How does a small protein hold a surface that mixes oily side chains with exposed backbone? The oily groups need a fitted cover, while the backbone needs hydrogen-bond partners to replace the water it gives up. The target here is a flavodoxin-like domain-containing protein from Bacteroidales, possibly one domain of it, and the binder is a 91-residue miniprotein. Every structure and binding outcome below comes from prediction, with nothing measured.

Target sequence: MNILFQPIFAPNQMKIKCLMKATVLYYSRRGKTAGYAREIAMYLWSKGLDVSLSFLTDYDPEKLSGTDFLFTGCWTCGWFVIGQHPHRRWKEFSRKLSGVIPADRTLLFTTYKFRTGSLFGQMKKTLHIPRSVRVPCLSSKTGFLTKENKELLDQFIHS

Starting binder: ELKISLMIIDPGESRNHNVTVKSKKKARRVRRILRKLARAEAKPDSEKNRKRKRRLVRRLLRVLGLFSKAQRERIVEGLEKGDTWLLVRMN

Predicted complex (target, then binder):
């Protein structure tokens, strides 16, 4: 039975701590990317954030304005080791989110079989994020969070 | 007062519920349920232990005033099958 009890730090240890909201939006039909998105959401929640996890195509873009952090991703499409790109449905729906969350509060993620190639660059382009703005990118072959993924997430939510 | 957060994760979405329990008596009951549920999670898997966890989850959700009876049964079923996650945090 999947029941987790998560400790939080005591509120009186943080003089300026604000409860922040993270929205995790993913496109996936089968397992791996959905599992990765769930892993990200559970990790963020364990850090004390208020977290919303939703399938991208079911999400009402009007709800995003109340969010501090945007996390979005899909699996890596492509032909074997070439032509890596985000799924067409991810591109279609993520365009509706462009400009709502600042680029420095946006994180991109994917799962992949061989490599990610130009996937993240194309995701940035779809979201109209300037090339000069660096965006954290998480990737996983297995759909589980690595130690490196967790470190990047920690740095991102505390920046 | 006792502030409690739940996140329920299903295959396509999550749902967050923040509940403030103002009654001292009700807060003691909720804490007792959570202690019992934590103890049950620490025990080896058995049909008896699964039955106990199901009862405790139903009771927790009911005492917190969350969901209909039918919705609570669907949550418990999903938790049992492994399709659903329940995360609980005291704030």
């Amino acid at each position: 039975m999947n029941i987790l009890f998560q400790p939080i730090f005591a509120p009186n240890q943080m003089k300026i701590k604000c409860l922040m909201k993270a929205t995790v939006l993913y496109y996936s039909r089968r397992g791996k990317t959905a599992g990765y998105a769930r892993e990200i959401a559970m990790y963020l929640w364990s850090k004390g954030l208020d977290v919303s996890l939703s399938f991208l195509t079911d999400y009402d873009p009007e709800k995003l304005s109340g969010t501090d952090f945007l996390f979005t991703g899909c699996w890596t499409c492509g032909w074997f080791v070439i032509g890596q790109h985000p799924h067409r449905r991810w591109k279609e729906f993520s365009r509706k989110l462009s400009g709502v969350i600042p680029a420095d509060r946006t994180l991109l993620f994917t799962t992949y079989k061989f490599r990610t190639g130009s996937l993240f660059g194309q995701m940035k382009k779809t979201l109209h994020i300037p090339r000069s703005v660096r965006v954290p990118c998480l990737s996983s072959k297995t759909g589980f969070l690595t130690k490196e993924n967790k470190e990047l997430l920690d740095q991102f939510i505390h920046s | 007062e006792l502030k409690i957060s739940l996140m329920i994760i299903d295959p396509g979405e999550s749902r967050n519920h923040n509940v403030t329990v103002k009654s001292k008596k009700k807060a003691r009951r909720v804490r007792r349920i959570l202690r019992k549920l934590a103890r049950a999670e620490a025990k080896p898997d058995s049909e008896k232990n699964r039955k106990r966890k199901r009862r405790l989850v139903r009771r927790l959700l009911r005492v917190l005033g969350l969901f209909s009876k039918a919705q609570r049964e669907r949550i418990v079923e999903g938790l049992e099958k492994g399709d659903t996650w329940l995360l609980v945090r005291m704030n």

At the start, the binder's third strand pairs with the target's N-terminal stretch, and its second strand pairs with the target around Leu53. Binder side chains cover a target helix bearing Arg38, Met42 and Trp45. Mutations are always in the binder, and each design is built from and compared with the best so far, the working design.

The first design changes methionine 7 to phenylalanine, on the first strand, where the methionine rests against target Trp45 and Val51. Predicted binding is much stronger, and this becomes the working design. Phe7 keeps both partners and adds target Ala41. A broad, rigid ring probably fills this hydrophobic patch better than a flexible chain.

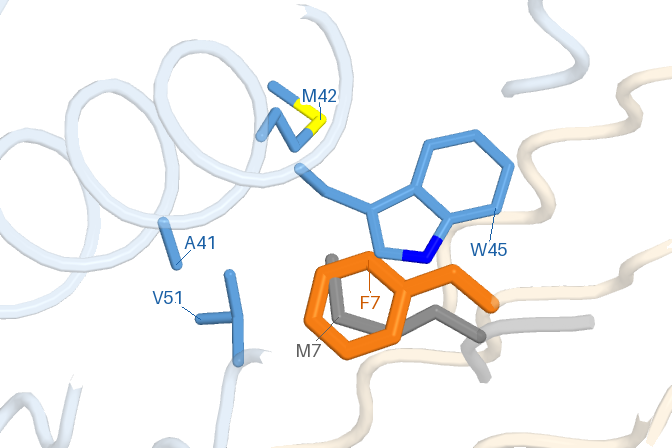
Methionine 7 to phenylalanine beside target Ala41, Met42, Trp45 and Val51, with the old side chain gray, the new one orange and target residues blue. Only one of the repeated predictions is pictured each time, with dashes for its possible hydrogen bonds; only those that persist from model to model count as bonds in the text.

On the third strand, tryptophan 85 to tyrosine comes with valine 88 to leucine. Trp85 lies against target Asn2, Arg38 and Met42, while Val88 touches Phe5 and pairs with the Leu4 and Gln6 backbone. The design is superior by the score, so both mutations stay. Tyr85 gives up Met42 but hydrogen bonds to Arg38, and Leu88 keeps valine's contacts. The new bond may help, though neither mutation is tested alone.

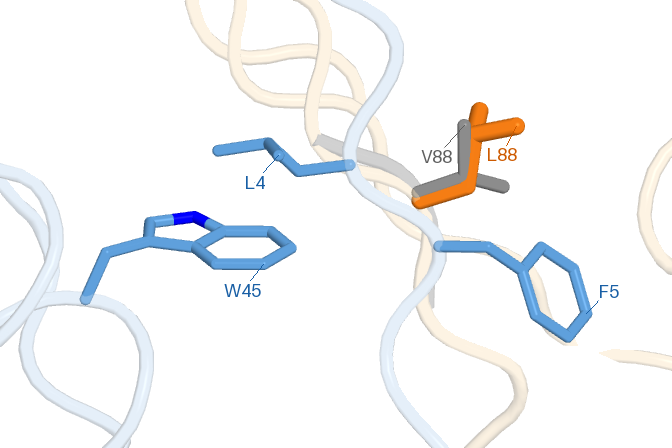
Valine 88 to leucine near target Leu4, Phe5 and Trp45.

Serine 14 to methionine is combined with methionine 90 to valine. Ser14, on the second strand, bonds to the backbone of target Leu53 through both main chain and side chain, whereas Met90 has no lasting partner. The pair is predicted to destabilize the complex severely and is dropped. No reliable binding arrangement emerges, perhaps because methionine is bulkier and lacks serine's hydroxyl.

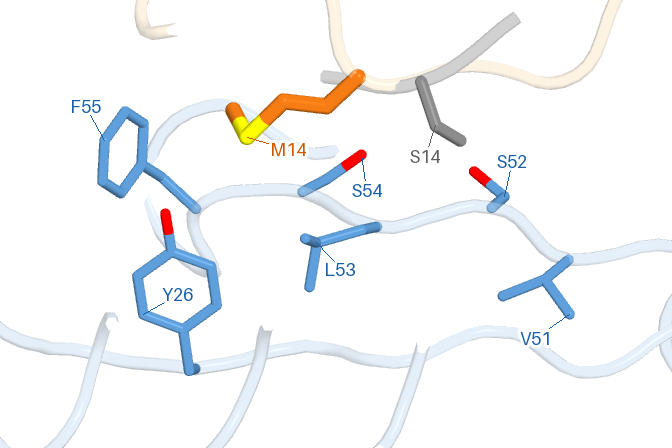
Serine 14 to methionine near target Tyr26, Val51, Leu53 and Phe55.

The next design takes glycine 82 to threonine and tyrosine 85 to alanine. The loop glycine's backbone bonds to target Asn2, and the tyrosine contacts Asn2 and Arg38. Predicted binding is far weaker, and neither is kept. Both replacements merely graze their former partners, and binder Gly12 and Ser14 also lose hydrogen bonds. Removing the ring or restricting the loop could be responsible.

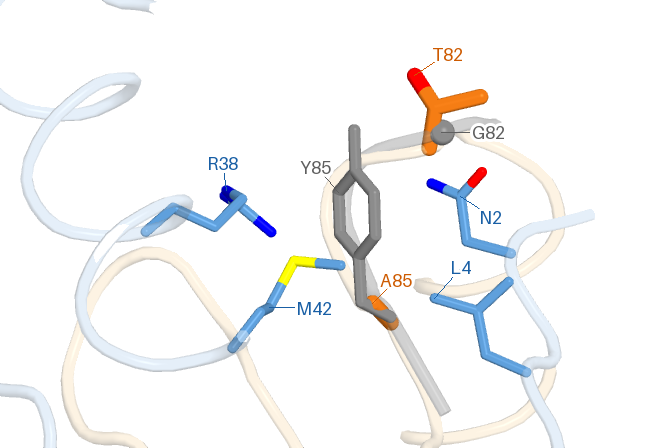
Tyrosine 85 to alanine and glycine 82 to threonine, with target Asn2, Leu4, Arg38 and Met42.

Valine 57 to methionine accompanies arginine 89 to leucine. Val57, in the second helix, only brushes target Ile3. Arg89, on the third strand, lies against target Gln6 and Trp45 and bonds to the Trp45 backbone. This design is far inferior by the score and is set aside. Its placement becomes uncertain, plausibly because leucine's side chain cannot make that bond.

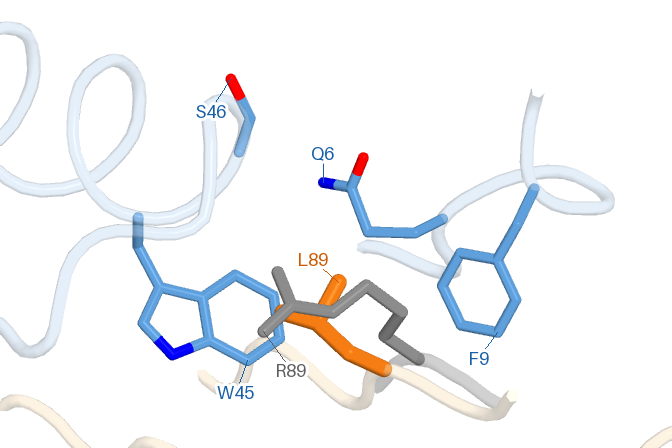
Arginine 89 to leucine, overlaid on the earlier pose, near target Gln6, Phe9, Trp45 and Ser46.

Two loops change with glycine 12 to glutamate and aspartate 83 to proline. Gly12 makes backbone bonds to target Tyr26 and Phe55, while Asp83 scarcely reaches Asn2. Predicted binding weakens sharply, and both are discarded. The model finds no dependable docking. Either mutation could distort its loop, since glycine allows unusual backbone angles and proline restricts them.

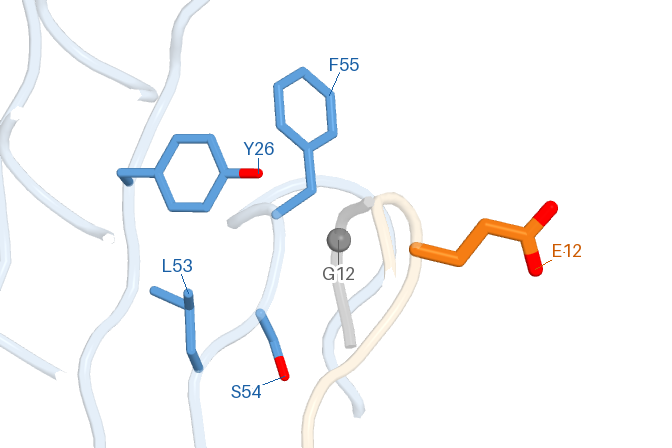
Glycine 12 to glutamate near target Tyr26, Leu53, Ser54 and Phe55.

Threonine 84 to isoleucine alters a loop residue whose backbone bonds to target Asn2. The mutation is predicted to destabilize the complex greatly and is not kept. The bond survives, while elsewhere binder Ser5 leaves target Trp45 and binder Asn16 gains a bond to Asp50. These shifts do not explain so large a loss.

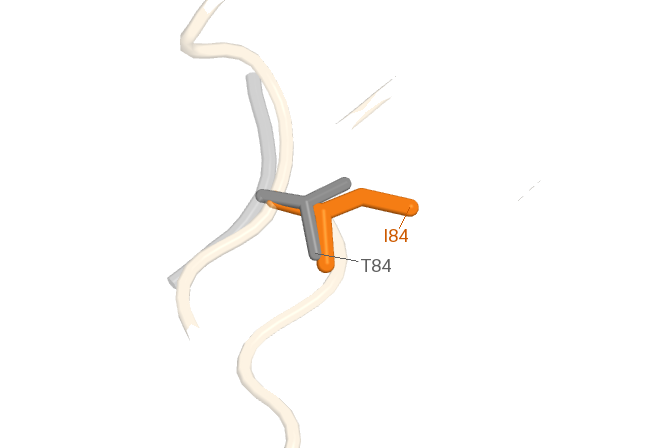
Threonine 84 to isoleucine, with no target residue near enough to draw.

Asparagine 16 to serine is paired with leucine 34 to isoleucine. Asn16, on the second strand, bonds to target Trp45 and the Val51 backbone, and Leu34, in the first helix, grazes Phe5. The result is inferior by the score, leaving the working design unchanged. Ser16 bonds to target Asp50 and Val51, and Ile34 settles against Phe5. However, binder Gly12 and Ser14 lose bonds to the target, which may outweigh those gains.

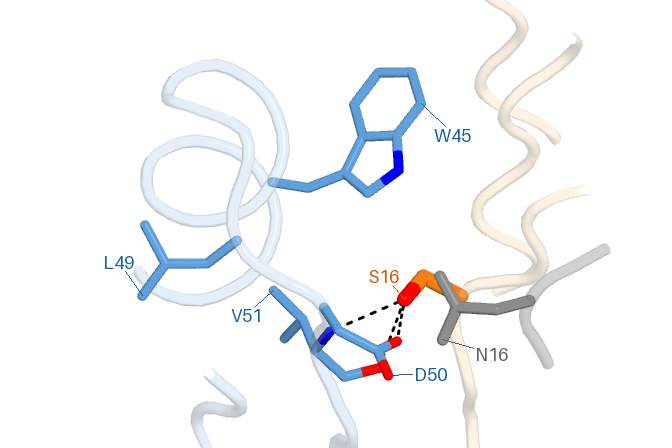
Asparagine 16 to serine near target Trp45, Leu49, Asp50 and Val51.

Next come glutamate 80 to arginine and asparagine 91 to tyrosine. Glu80, in the third helix, lightly touches target Met1, and the terminal Asn91 has no steady partner. Predicted binding is much weaker, so neither stays. Neither new side chain engages the target, and binder contacts with Met1, Tyr26 and Trp45 are lost elsewhere. The charge reversal may matter, but the cause is unclear.

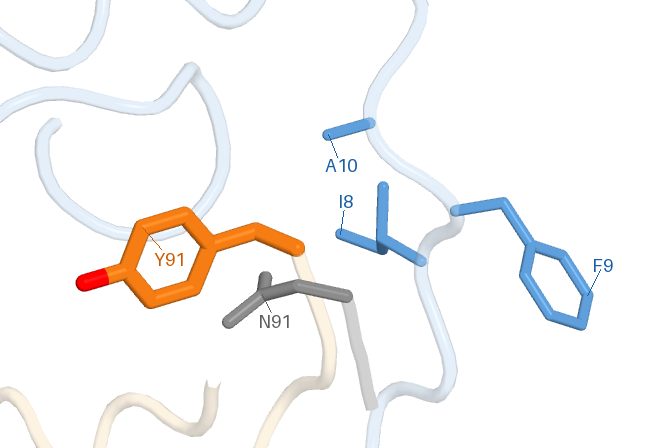
Asparagine 91 to tyrosine near target Ile8, Phe9 and Ala10.

Proline 11 to asparagine goes with glutamate 41 to glutamine. The loop proline skims target Tyr26 and Phe55, and Glu41, in the first helix, rests on Ile3. Together they are predicted to stabilize the complex, and both enter the working design. Asn11 hardly touches the target, but Gln41 now lies against Phe5 and bonds to its backbone. A neutral amide may suit this oily stretch better than a charge, although the loop could also contribute, as binder Ile9 and Glu13 gain contacts.

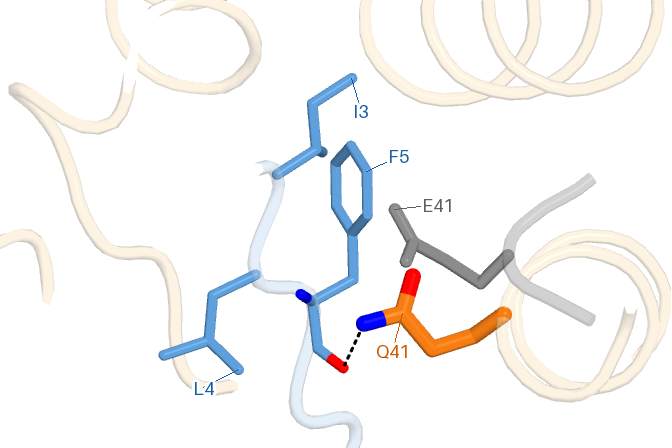
Glutamate 41 to glutamine beside target Ile3, Leu4 and Phe5.

Leucine 6 to phenylalanine is tried with arginine 89 to histidine. Leu6, on the first strand, brushes target Trp45, while Arg89 now contacts Ile8 and Trp45 and retains its bond. By the score the design is greatly inferior, and it is dropped. No trustworthy pose results. Histidine can hydrogen bond but may be too short here, and the added phenylalanine could also interfere.

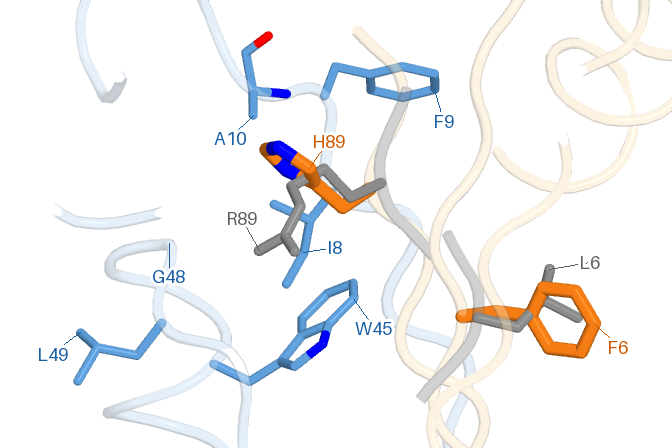
Arginine 89 to histidine and leucine 6 to phenylalanine, overlaid on the earlier pose, with target Ile8, Phe9, Trp45 and Gly48.

Leucine 79 to alanine is combined with threonine 84 to isoleucine. Leu79, in the third helix, sits against target Phe5, and Thr84 at this stage has no steady contact. Predicted binding is stronger, and both are carried forward. Ala79 touches target Ile3, and the backbones of Ala79 and Ile84 bond to Asn2. Binder Leu34, Arg54 and Val57 also gain contacts along the target's N-terminal stretch, suggesting that the smaller side chain lets it settle in. Ile84 fared poorly alone in an earlier background, so its effect seems to depend on context.

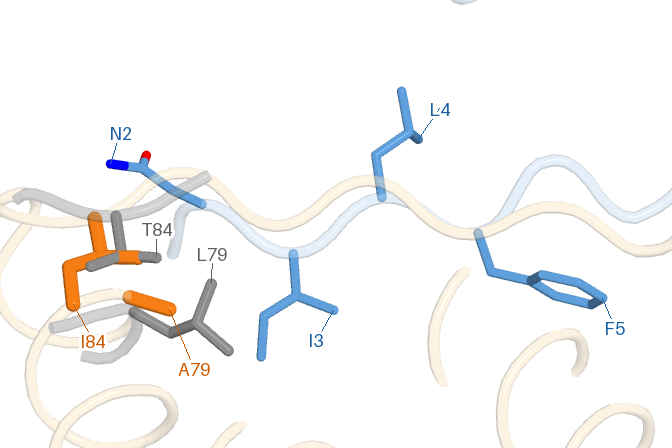
Leucine 79 to alanine and threonine 84 to isoleucine near target Asn2, Ile3, Leu4 and Phe5.

Asparagine 16 to phenylalanine comes with glutamine 41 to tyrosine. Asn16 bonds to the target's Val51 backbone, and Gln41 both touches and bonds to Phe5. Predicted binding falls steeply, and the working design stands. Phe16 lies against target Trp45 and Asp50 without the bond, while Tyr41 shifts to Ile3. The added ring surface apparently fails to replace the amides' interactions.

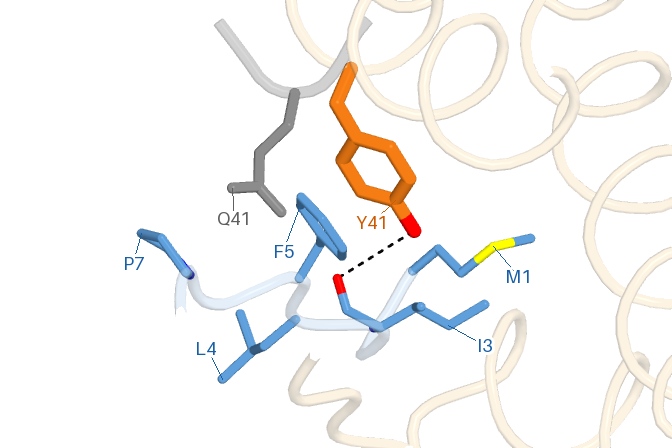
Glutamine 41 to tyrosine near target Met1, Ile3, Phe5 and Pro7.

Tyrosine 85 to glutamate is paired with leucine 87 to phenylalanine. Tyr85 covers target Asn2, Arg38 and Met42 and bonds to Arg38, while its strand neighbour Leu87 touches Met42 and Trp45. The pair is predicted to destabilize the complex heavily and is rejected. Glu85 forms a salt bridge with target Arg38 and Phe87 adds Leu4, but binder Phe7 loses Ala41 and Met42. The salt bridge may not repay the lost ring, or Phe87 may crowd the patch.

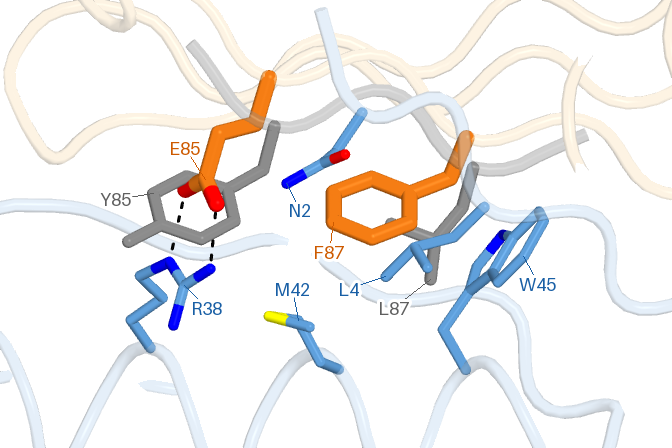
Leucine 87 to phenylalanine and tyrosine 85 to glutamate, with target Leu4, Arg38, Met42 and Trp45.

Arginine 89 to methionine, on its own, replaces the side chain that lies along target Trp45 and bonds to its backbone. Predicted binding is far weaker, so arginine stays. The binder again has no convincing placement. Leucine, histidine and methionine all lack arginine's long reach to a charged, hydrogen-bonding tip, which is probably what this position needs.

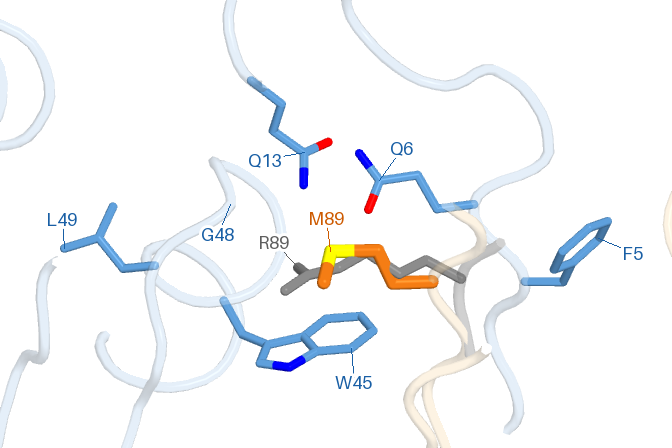
Arginine 89 to methionine, overlaid on the earlier pose, near target Gln6, Trp45, Gly48 and Leu49.

Isoleucine 9 to leucine changes a first-strand residue touching target Arg38, Met42 and Leu53. It is inferior by the score and is not adopted. Leu9 keeps all those partners, but binder Phe7 loses Met42 and binder Gln41 moves from Phe5 to Ile3. Isoleucine's branch near the backbone, which favors strands, may hold the interface in better alignment.

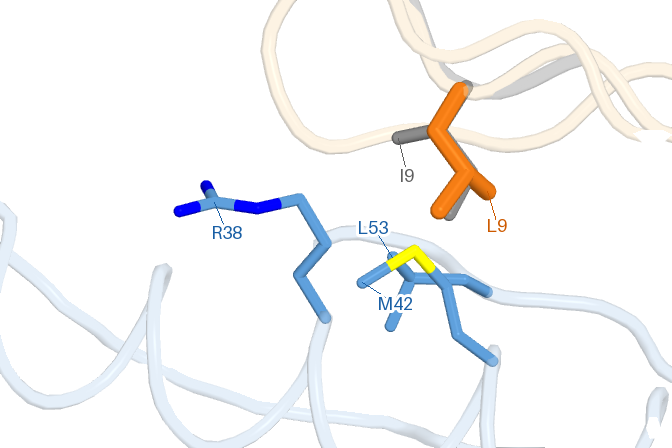
Isoleucine 9 to leucine beside target Arg38, Met42 and Leu53.

The best design overall carries Phe7, Asn11, Gln41, Ala79, Ile84, Tyr85 and Leu88. It is far superior to the start by the score, and its interface is predicted with confidence.

Final binder: ELKISLFIIDNGESRNHNVTVKSKKKARRVRRILRKLARAQAKPDSEKNRKRKRRLVRRLLRVLGLFSKAQRERIVEGAEKGDIYLLLRMN

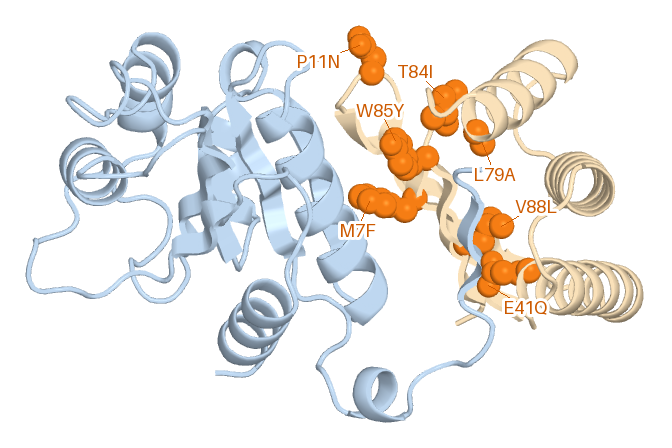
The whole final complex, with the target pale blue, the binder pale orange and side chains that differ from the start as orange spheres.

The predictions favor a binder that pairs backbones on both sides of a well-fitted hydrophobic patch. Binder Leu86 and Leu88 pair with the target's N-terminal strand, while Gly12, Ser14 and Asn16 supply hydrogen bonds on the other side. Against the target helix, the clearest preferences are for an aromatic ring at binder position 7, isoleucine at 9 and arginine at 89. Evidence from paired mutations also supports tyrosine at 85, leucine at 87, a neutral amide at 41 and a small residue at 79 alongside Ile84. The predictions argue against bulk at 12, 14 and 16, against removing the ring at 85, and against trading bonds to the target's backbone for extra hydrophobic surface.